# A nanobody against DNA-3-methyladenine glycosylase II from Spirochaetales

Target sequence: MHEQAIQQLRNADPMLDHVIGKVGTLNYAPEQDGFAFLVQVIIGQMLSAKAADTIYARLVDKVDSSVTPAAVAMLEEDVLRSLGIARRKAQTILALAQEVIQDPKVLDELAFLDDRQCLASLCRYKGIGPWTAKMYLIFVLDRPDVLPLEDGAFLQAFRHLYGDVDIETRASLWKPYRSLAARHLYRFLDLGYCT

Starting nanobody, numbered sequentially like the target: QVQLQESGGGLVQAGGSLRLSCAASGSIYSGSEEGWYRQAPGKEREFVAAINSRGSTSYADSVKGRFTISRDNAKNTVYLQMNSLKPEDTAVYYCAVFRPPPFRGSYWGQGTQVTVSS

Predicted complex (target, then binder):
Amino acid sequence: MHEQAIQQLRNADPMLDHVIGKVGTLNYAPEQDGFAFLVQVIIGQMLSAKAADTIYARLVDKVDSSVTPAAVAMLEEDVLRSLGIARRKAQTILALAQEVIQDPKVLDELAFLDDRQCLASLCRYKGIGPWTAKMYLIFVLDRPDVLPLEDGAFLQAFRHLYGDVDIETRASLWKPYRSLAARHLYRFLDLGYCT
Amino acid sequence: QVQLQESGGGLVQAGGSLRLSCAASGSIYSGSEEGWYRQAPGKEREFVAAINSRGSTSYADSVKGRFTISRDNAKNTVYLQMNSLKPEDTAVYYCAVFRPPPFRGSYWGQGTQVTVSS
Repeated sequence: MHEQAIQQLRNADPMLDHVIGKVGTLNYAPEQDGFAFLVQVIIGQMLSAKAADTIYARLVDKVDSSVTPAAVAMLEEDVLRSLGIARRKAQTILALAQEVIQDPKVLDELAFLDDRQCLASLCRYKGIGPWTAKMYLIFVLDRPDVLPLEDGAFLQAFRHLYGDVDIETRASLWKPYRSLAARHLYRFLDLGYCT
Repeated sequence: QVQLQESGGGLVQAGGSLRLSCAASGSIYSGSEEGWYRQAPGKEREFVAAINSRGSTSYADSVKGRFTISRDNAKNTVYLQMNSLKPEDTAVYYCAVFRPPPFRGSYWGQGTQVTVSS
């Protein structure tokens, strides 16, 4: 975890200083499997966490715990739908699997793009919008300065802490560590402080 | 769906030791962070210790050097070894599992009482 970045956030924003003090040290590791991460996020779009978990667990079981492009591409759309995956999500997942099979470095090459280019590249896939793309940048690529405005949990925590304050204006104080700031807001919400 | 069950709490004299266990039933995502929190009467709940899926640990300053968190993956159980206990460690201890991003959310045990007498 980035101790210097955390101290900069605490100095820049007294409310975030309070949040960091309540949350304590975050202890996380970046996601290692970008393809499996995208599949899981696509399945979870517009679903409760519980529903998303149930469906993803069925897919994991179907492919014998190895959610790879090859394993997923061998499944038919109807099989994915039988697991509870909506048709449009199934089509997106299969298209992504085929893309990675044809170009095995396509996701890895995103690491060489800046945030704007990464977002544009990911959003080219039908069924991947800004929310899904930003989750990938924050949690897979470990990009430090991504502001997840599209995320309902982020918005819920932000509004609880700052009320009607303009989000982009306030978040500018967090630069260049807006992802790390967002991670603390997520934990603050998960600890129950926003109820 | 994950259910958490704490055990190992009780009454102990200052300077003594206790080992808390948190057994999880159900599947825990590989990216989850697991931890211990405590709440003393009239105080807010506070962080104690955490362990991630790769075995990396963190501790609150107040317990460093005295408490050790560990995980037995085969038993799906997290432990908190508490040594050199002090009366100010008296609290209800809760275990928690925080889901990996982006899915977020948390699961909590019911808590176990630790009372340290002087």

All structures, and every verdict on whether a substitution strengthened, weakened or preserved binding, came from computation rather than measurement.

## The CDR2 edge

The p.Ser58Asp mutant was expected to be a weaker binder than the starting design. Ser58, in CDR2, rested against Thr25 in a target loop. Aspartate kept that contact and added a hydrogen bond to the threonine, which may not have repaid the cost of drawing a carboxylate out of water. The starting design remained the running best.

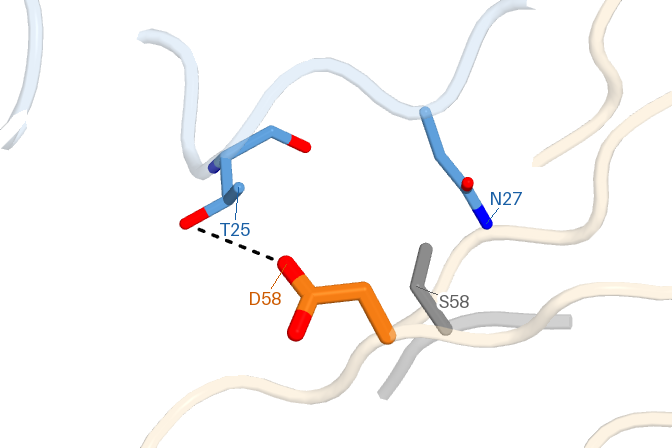
The p.Ser58Asp site with target Thr25 and Asn27, showing, as in all close-ups, the old side chain in gray, the new one in orange and target residues in blue. Here and below, any dashes link polar atoms that lie close in one sampled model; the text follows the consensus of the predictions, so the two can differ.

## CDR3 and its neighbouring loops

With p.Tyr29Ala/p.Phe103Leu, predicted affinity was essentially unchanged, and the pair was not kept. Tyr29, in CDR1, had only grazed target Gln40, Asp53 and Tyr56, so alanine had little to lose. In CDR3, Phe103 had lain against target Gln40 and Val41, whereas leucine reached only Gln40. Neither aromatic ring appeared essential.

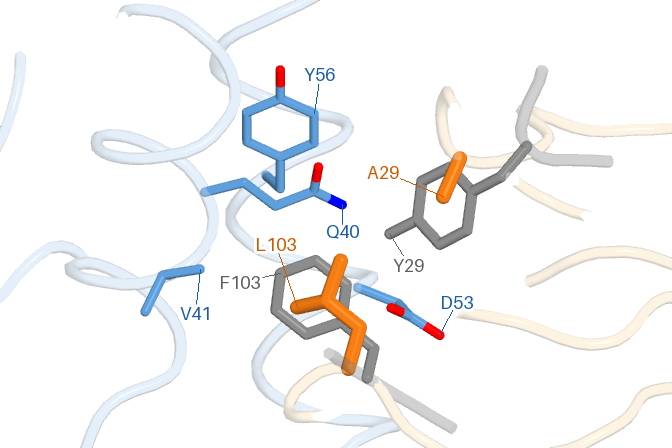
The p.Tyr29Ala/p.Phe103Leu sites with target Gln40, Val41, Asp53 and Tyr56.

The substitutions p.Glu33His/p.Pro102Arg were expected to hurt severely and were discarded. In CDR1, histidine preserved Glu33's hydrogen bond to the backbone of target Asn27 but lost its salt bridge to Arg187. Pro102, in CDR3, had nestled among target Phe37, Val41, Met135 and Phe139, while arginine made only glancing contacts, and the nanobody sat differently on the target. Removing an ion pair and bringing a charge to a hydrophobic patch could each have been costly, but this mutant did not separate the two.

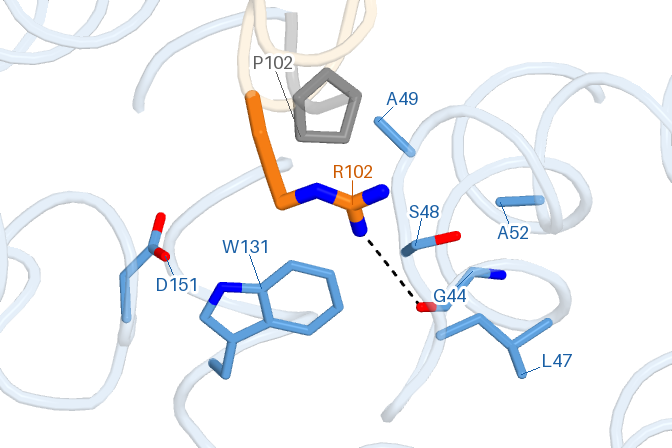
The p.Pro102Arg site with target residues including Ala49, Trp131 and Asp151.

Predicted affinity was lower for p.Ala50Ile/p.Arg104Lys, so the running best stood. Position 50, in CDR2, stayed at the margin of the interface with either side chain. Arg104, in CDR3, had formed a salt bridge with target Asp190 and lain along Ala153, Leu189 and Asp190. Lysine paired with Asp151 instead, touching Ala153 and Tyr186, and the binder's Glu33 lost its hold on target Asn27. Arginine's broad guanidinium group may suit this site better than a compact amine, although the isoleucine could also have contributed.

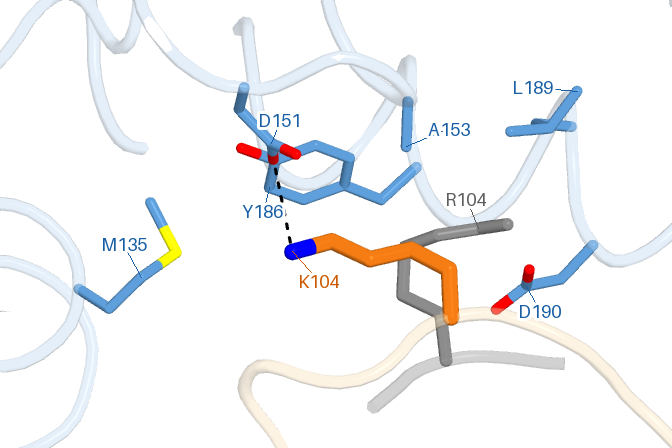
The p.Arg104Lys site with target Asp151, Ala153, Tyr186, Leu189 and Asp190.

The p.Tyr107Trp mutant was level with the running best by the score and was not adopted. Tyr107, at the end of CDR3, had merely brushed target Asp53, and the larger indole found no lasting partner. The neighbouring Ser106 lost its hydrogen bond to the backbone of target Asp190 without an evident penalty.

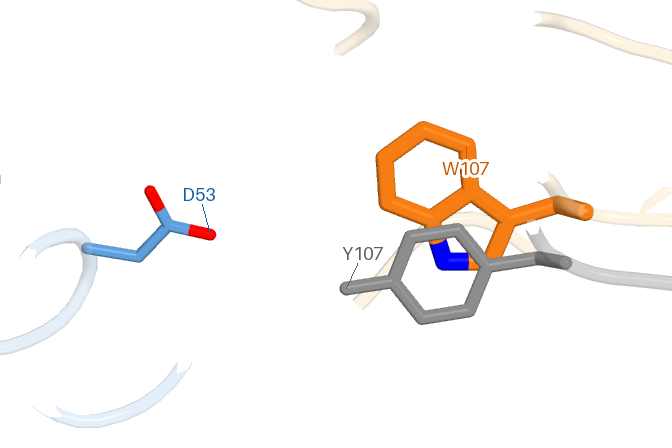
The p.Tyr107Trp site with target Asp53.

## The surfaces around target Arg187 and Asp53

The p.Glu33Asp/p.Glu34Thr mutant was expected to be a stronger binder and became the running best. The shorter Asp33 kept the salt bridge to target Arg187 but let go of Asn27, while position 34 made no persistent contact before or after. The nanobody settled into a new orientation, with framework Phe47 against target Val23 and Gly24, and Ser58 hydrogen-bonded to the backbone of Thr25. Binder residues Ser56, Pro102 and Phe103 gave up some contacts in exchange. The benefit may have come from this reseating or from the removal of a negative charge, and neither substitution could be credited alone.

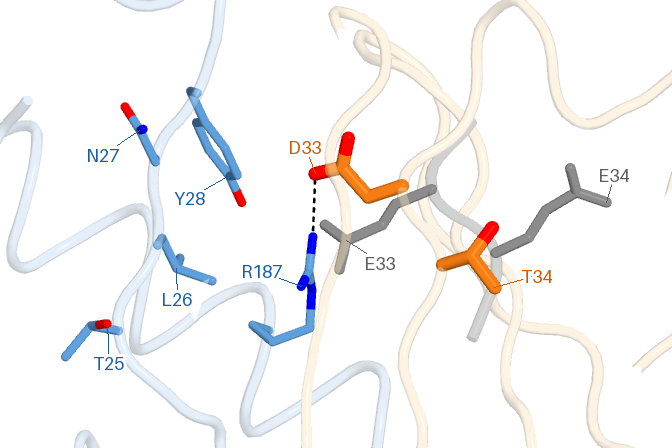
The p.Glu33Asp/p.Glu34Thr sites with target Thr25 to Tyr28 and Arg187.

For p.Phe98Lys, predicted affinity was far lower, and phenylalanine was retained. This CDR3 ring had covered target Arg187, Asp190 and Leu191, a helical surface where even charged residues offer aliphatic carbons for packing. Lysine touched only Arg187 of that group and brought its positive charge close to target Arg183. Lost nonpolar contact and electrostatic repulsion probably acted together.

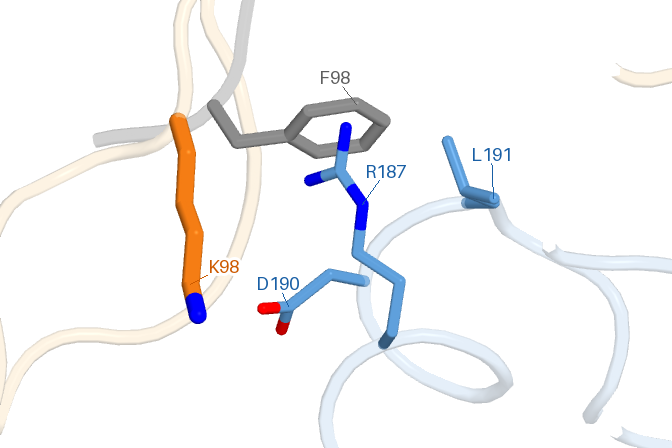
The p.Phe98Lys site with target Arg187, Asp190 and Leu191.

The combination p.Tyr29Lys/p.Ser56Gly was expected to help, and it was carried forward in the new running best. Tyr29 had by then no regular partner, whereas lysine formed a salt bridge with target Asp53. Position 56, in CDR2, only skimmed target Asn27 as either serine or glycine, but the adjacent Thr57 gained a backbone hydrogen bond to that residue. The binder's Pro101 also met target Phe37. Both the ion pair and a more pliable CDR2 backbone were plausible sources of the gain.

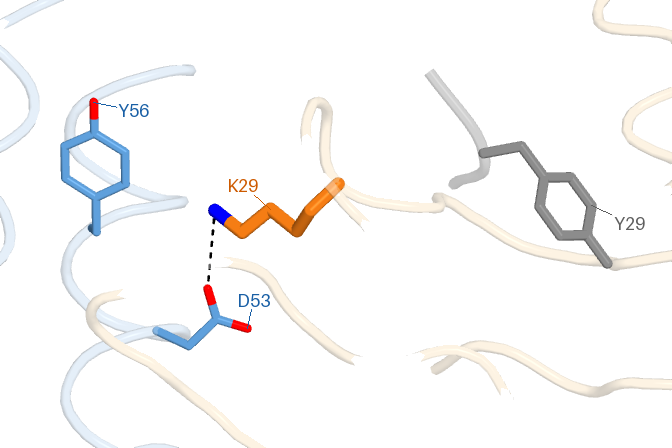
The p.Tyr29Lys site with target Asp53 and Tyr56, the old binder superimposed on the new pose.

By the score, p.Gly56Ala/p.Phe98Tyr was inferior, and it was set aside. Alanine made closer contact with target Asn27 than glycine had. Tyr98 hydrogen-bonded to target Arg187 and still touched Leu191, but no longer lay against Asp190. Further along CDR3, Pro101 exchanged target Glu31 and Phe37 for Tyr186, and Pro102 exchanged Gln40 for Met135. This rearrangement may have outweighed the added contacts, though either substitution could have caused it.

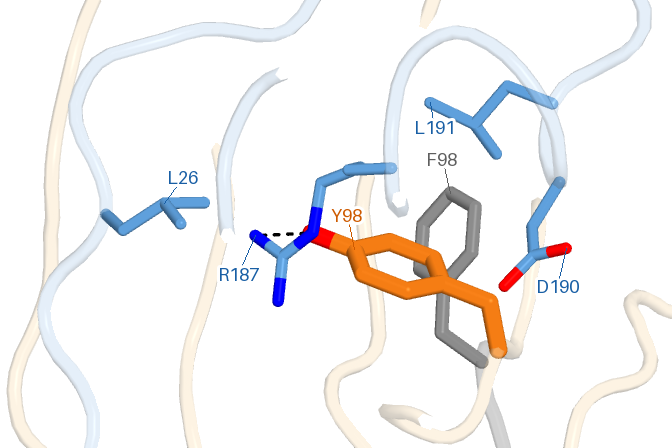
The p.Phe98Tyr site with target Leu26, Arg187, Asp190 and Leu191.

## The tip and base of CDR3

The single substitution p.Pro102Thr was expected to hurt greatly and was rejected. Proline had fitted against target Phe37, Gln40 and Val41. Threonine kept only Val41 of these and touched Trp131, and a new hydrogen bond from the binder's Tyr107 to target Asp53 did not compensate. Proline offers a compact nonpolar ring and restricts the backbone, so its replacement probably cost both fit and loop rigidity.

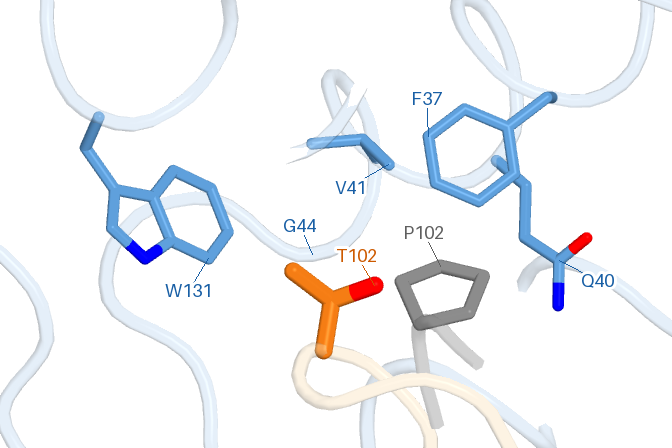
The p.Pro102Thr site with target Phe37, Gln40, Val41, Gly44 and Trp131.

The p.Asp33Glu/p.Phe103Leu mutant was expected to bind about as well as the running best, which stayed in place. Glutamate maintained the salt bridge to target Arg187, suggesting that charge mattered more than length at position 33. Phe103 had spread across target Gln40, Ala52, Asp53 and Tyr56, while leucine made only faint contact with Gln40 and Asp53. That loss was again tolerated, perhaps offset by a new backbone hydrogen bond from the binder's Gly105 to target Asp190.

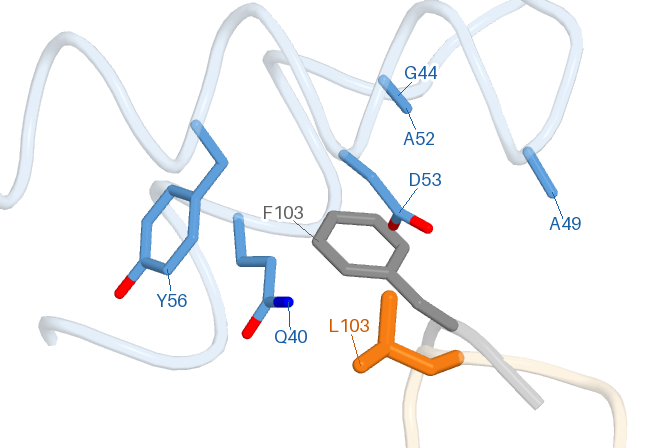
The p.Phe103Leu site with target residues including Gln40, Ala52, Asp53 and Tyr56.

With p.Pro102Ile/p.Ser106Arg, predicted affinity was much lower, and neither substitution was kept. Isoleucine held on to target Phe37 and Val41, lost Gln40, and reached Trp131 and Met135. Arg106 preserved serine's hydrogen bond to the backbone of target Asp190 and also leaned against that residue. However, the binder's Pro101 lost target Glu31 and Phe37, and Arg104 lost Tyr186. Although Arg106 may have shared the blame, the result agreed with the other replacements of Pro102 and suggested that hydrophobicity could not stand in for proline's shape.

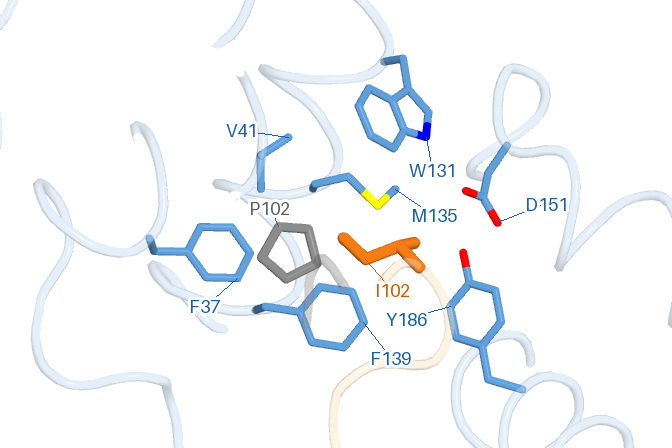
The p.Pro102Ile site with target residues including Phe37, Val41, Trp131 and Met135, the old binder superimposed on the new pose.

The p.Phe98Trp/p.Phe103Tyr mutant was expected to be a weaker binder and was dropped. Tryptophan touched target Arg187 and Leu191 but not Asp190, and Tyr103 retained only Gln40 from phenylalanine's wider footprint. The binder's Arg104 gained contact with target Ala153 and Leu189, but Pro101 and Pro102 lost the same partners as in the mutant carrying Tyr98. The larger rings may have unsettled the loop, with the share of each unresolved.

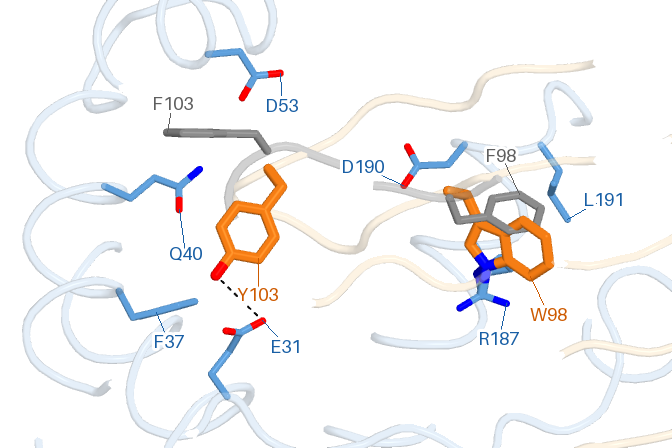
The p.Phe98Trp/p.Phe103Tyr sites with target residues including Gln40, Asp53, Arg187, Asp190 and Leu191.

The pair p.Phe98Tyr/p.Ser106Asn was inferior by the score, leaving the running best unchanged. Here Tyr98 hydrogen-bonded to target Asp190 and the backbone of Arg187 but lost Leu191. Asn106 failed to reproduce serine's bond to the Asp190 backbone. Once more, the binder's Pro101 left target Glu31 and Phe37, and Pro102 left Gln40. This pattern had accompanied every larger aromatic residue at position 98, which pointed to that position as a likely cause, though none was tested alone.

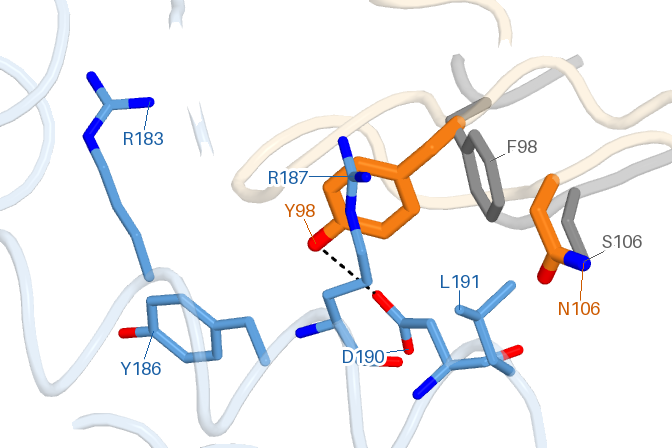
The p.Phe98Tyr/p.Ser106Asn sites with target Arg183, Tyr186, Arg187, Asp190 and Leu191.

## The CDR1 loop

Predicted affinity was higher for p.Gly31Ile, which became the running best. Neither glycine nor isoleucine at this CDR1 position engaged the target consistently. Elsewhere, backbone hydrogen bonds appeared from the binder's Arg45 to target Lys22 and from Gly105 to target Asp190, while Pro101 lost target Phe37. Direct contacts did not explain the gain. A branched side chain may have steadied the loop by limiting the freedom that glycine allowed.

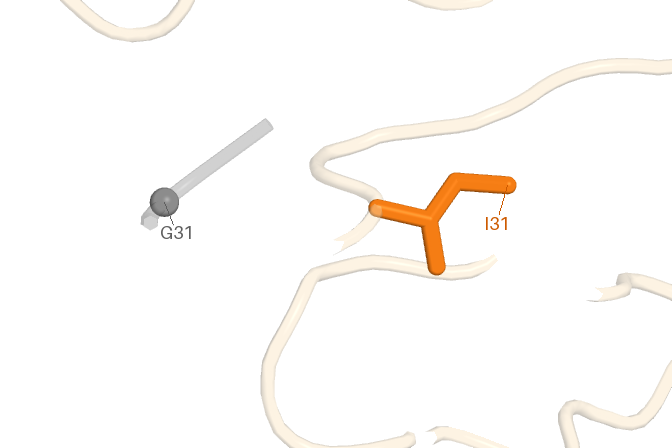
The p.Gly31Ile site, with the old binder superimposed on the new pose and no target residue near enough to be drawn.

## The interface as a whole

The best design overall carried p.Tyr29Lys/p.Gly31Ile/p.Glu33Asp/p.Glu34Thr/p.Ser56Gly. It was expected to be a far stronger binder than the starting nanobody, and its interface was modelled with confidence.

Final sequence: QVQLQESGGGLVQAGGSLRLSCAASGSIKSISDTGWYRQAPGKEREFVAAINSRGGTSYADSVKGRFTISRDNAKNTVYLQMNSLKPEDTAVYYCAVFRPPPFRGSYWGQGTQVTVSS

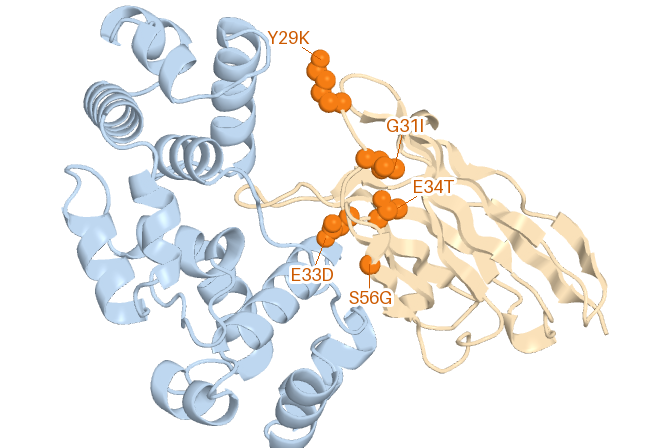
The whole final complex, with the target in pale blue, the binder in pale orange and the side chains that differ from the start as orange spheres.

The predictions favored keeping the core of CDR3 intact. Its clearest needs were phenylalanine at position 98, against target Arg187, Asp190 and Leu191, and proline at position 102, against Phe37, Gln40 and Val41. With less certainty, they favored Arg104 and Ser106 for holding target Asp190. Position 103 accepted leucine, and position 107 accepted tryptophan.

Outside CDR3, they favored an acidic residue at position 33 facing target Arg187. Ile31 helped on its own, whereas Thr34, Lys29 and Gly56 helped only as members of pairs, and Lys29's salt bridge to target Asp53 was not a steady feature of the final model. Positions never varied also carried the interface: Arg99 and Glu44 paired with target Asp53 and Lys22, Asn52 and Arg54 lined the target loop from Asn27 to Gln32, and framework Tyr37 and Trp108 flanked target Leu191.

The predictions argued against a positive charge or a larger ring at position 98, any of the tested replacements for Pro102, and aspartate at position 58. Above all, they favored preserving the fit of CDR3 over adding a hydrogen bond or hydrophobic bulk that displaced it.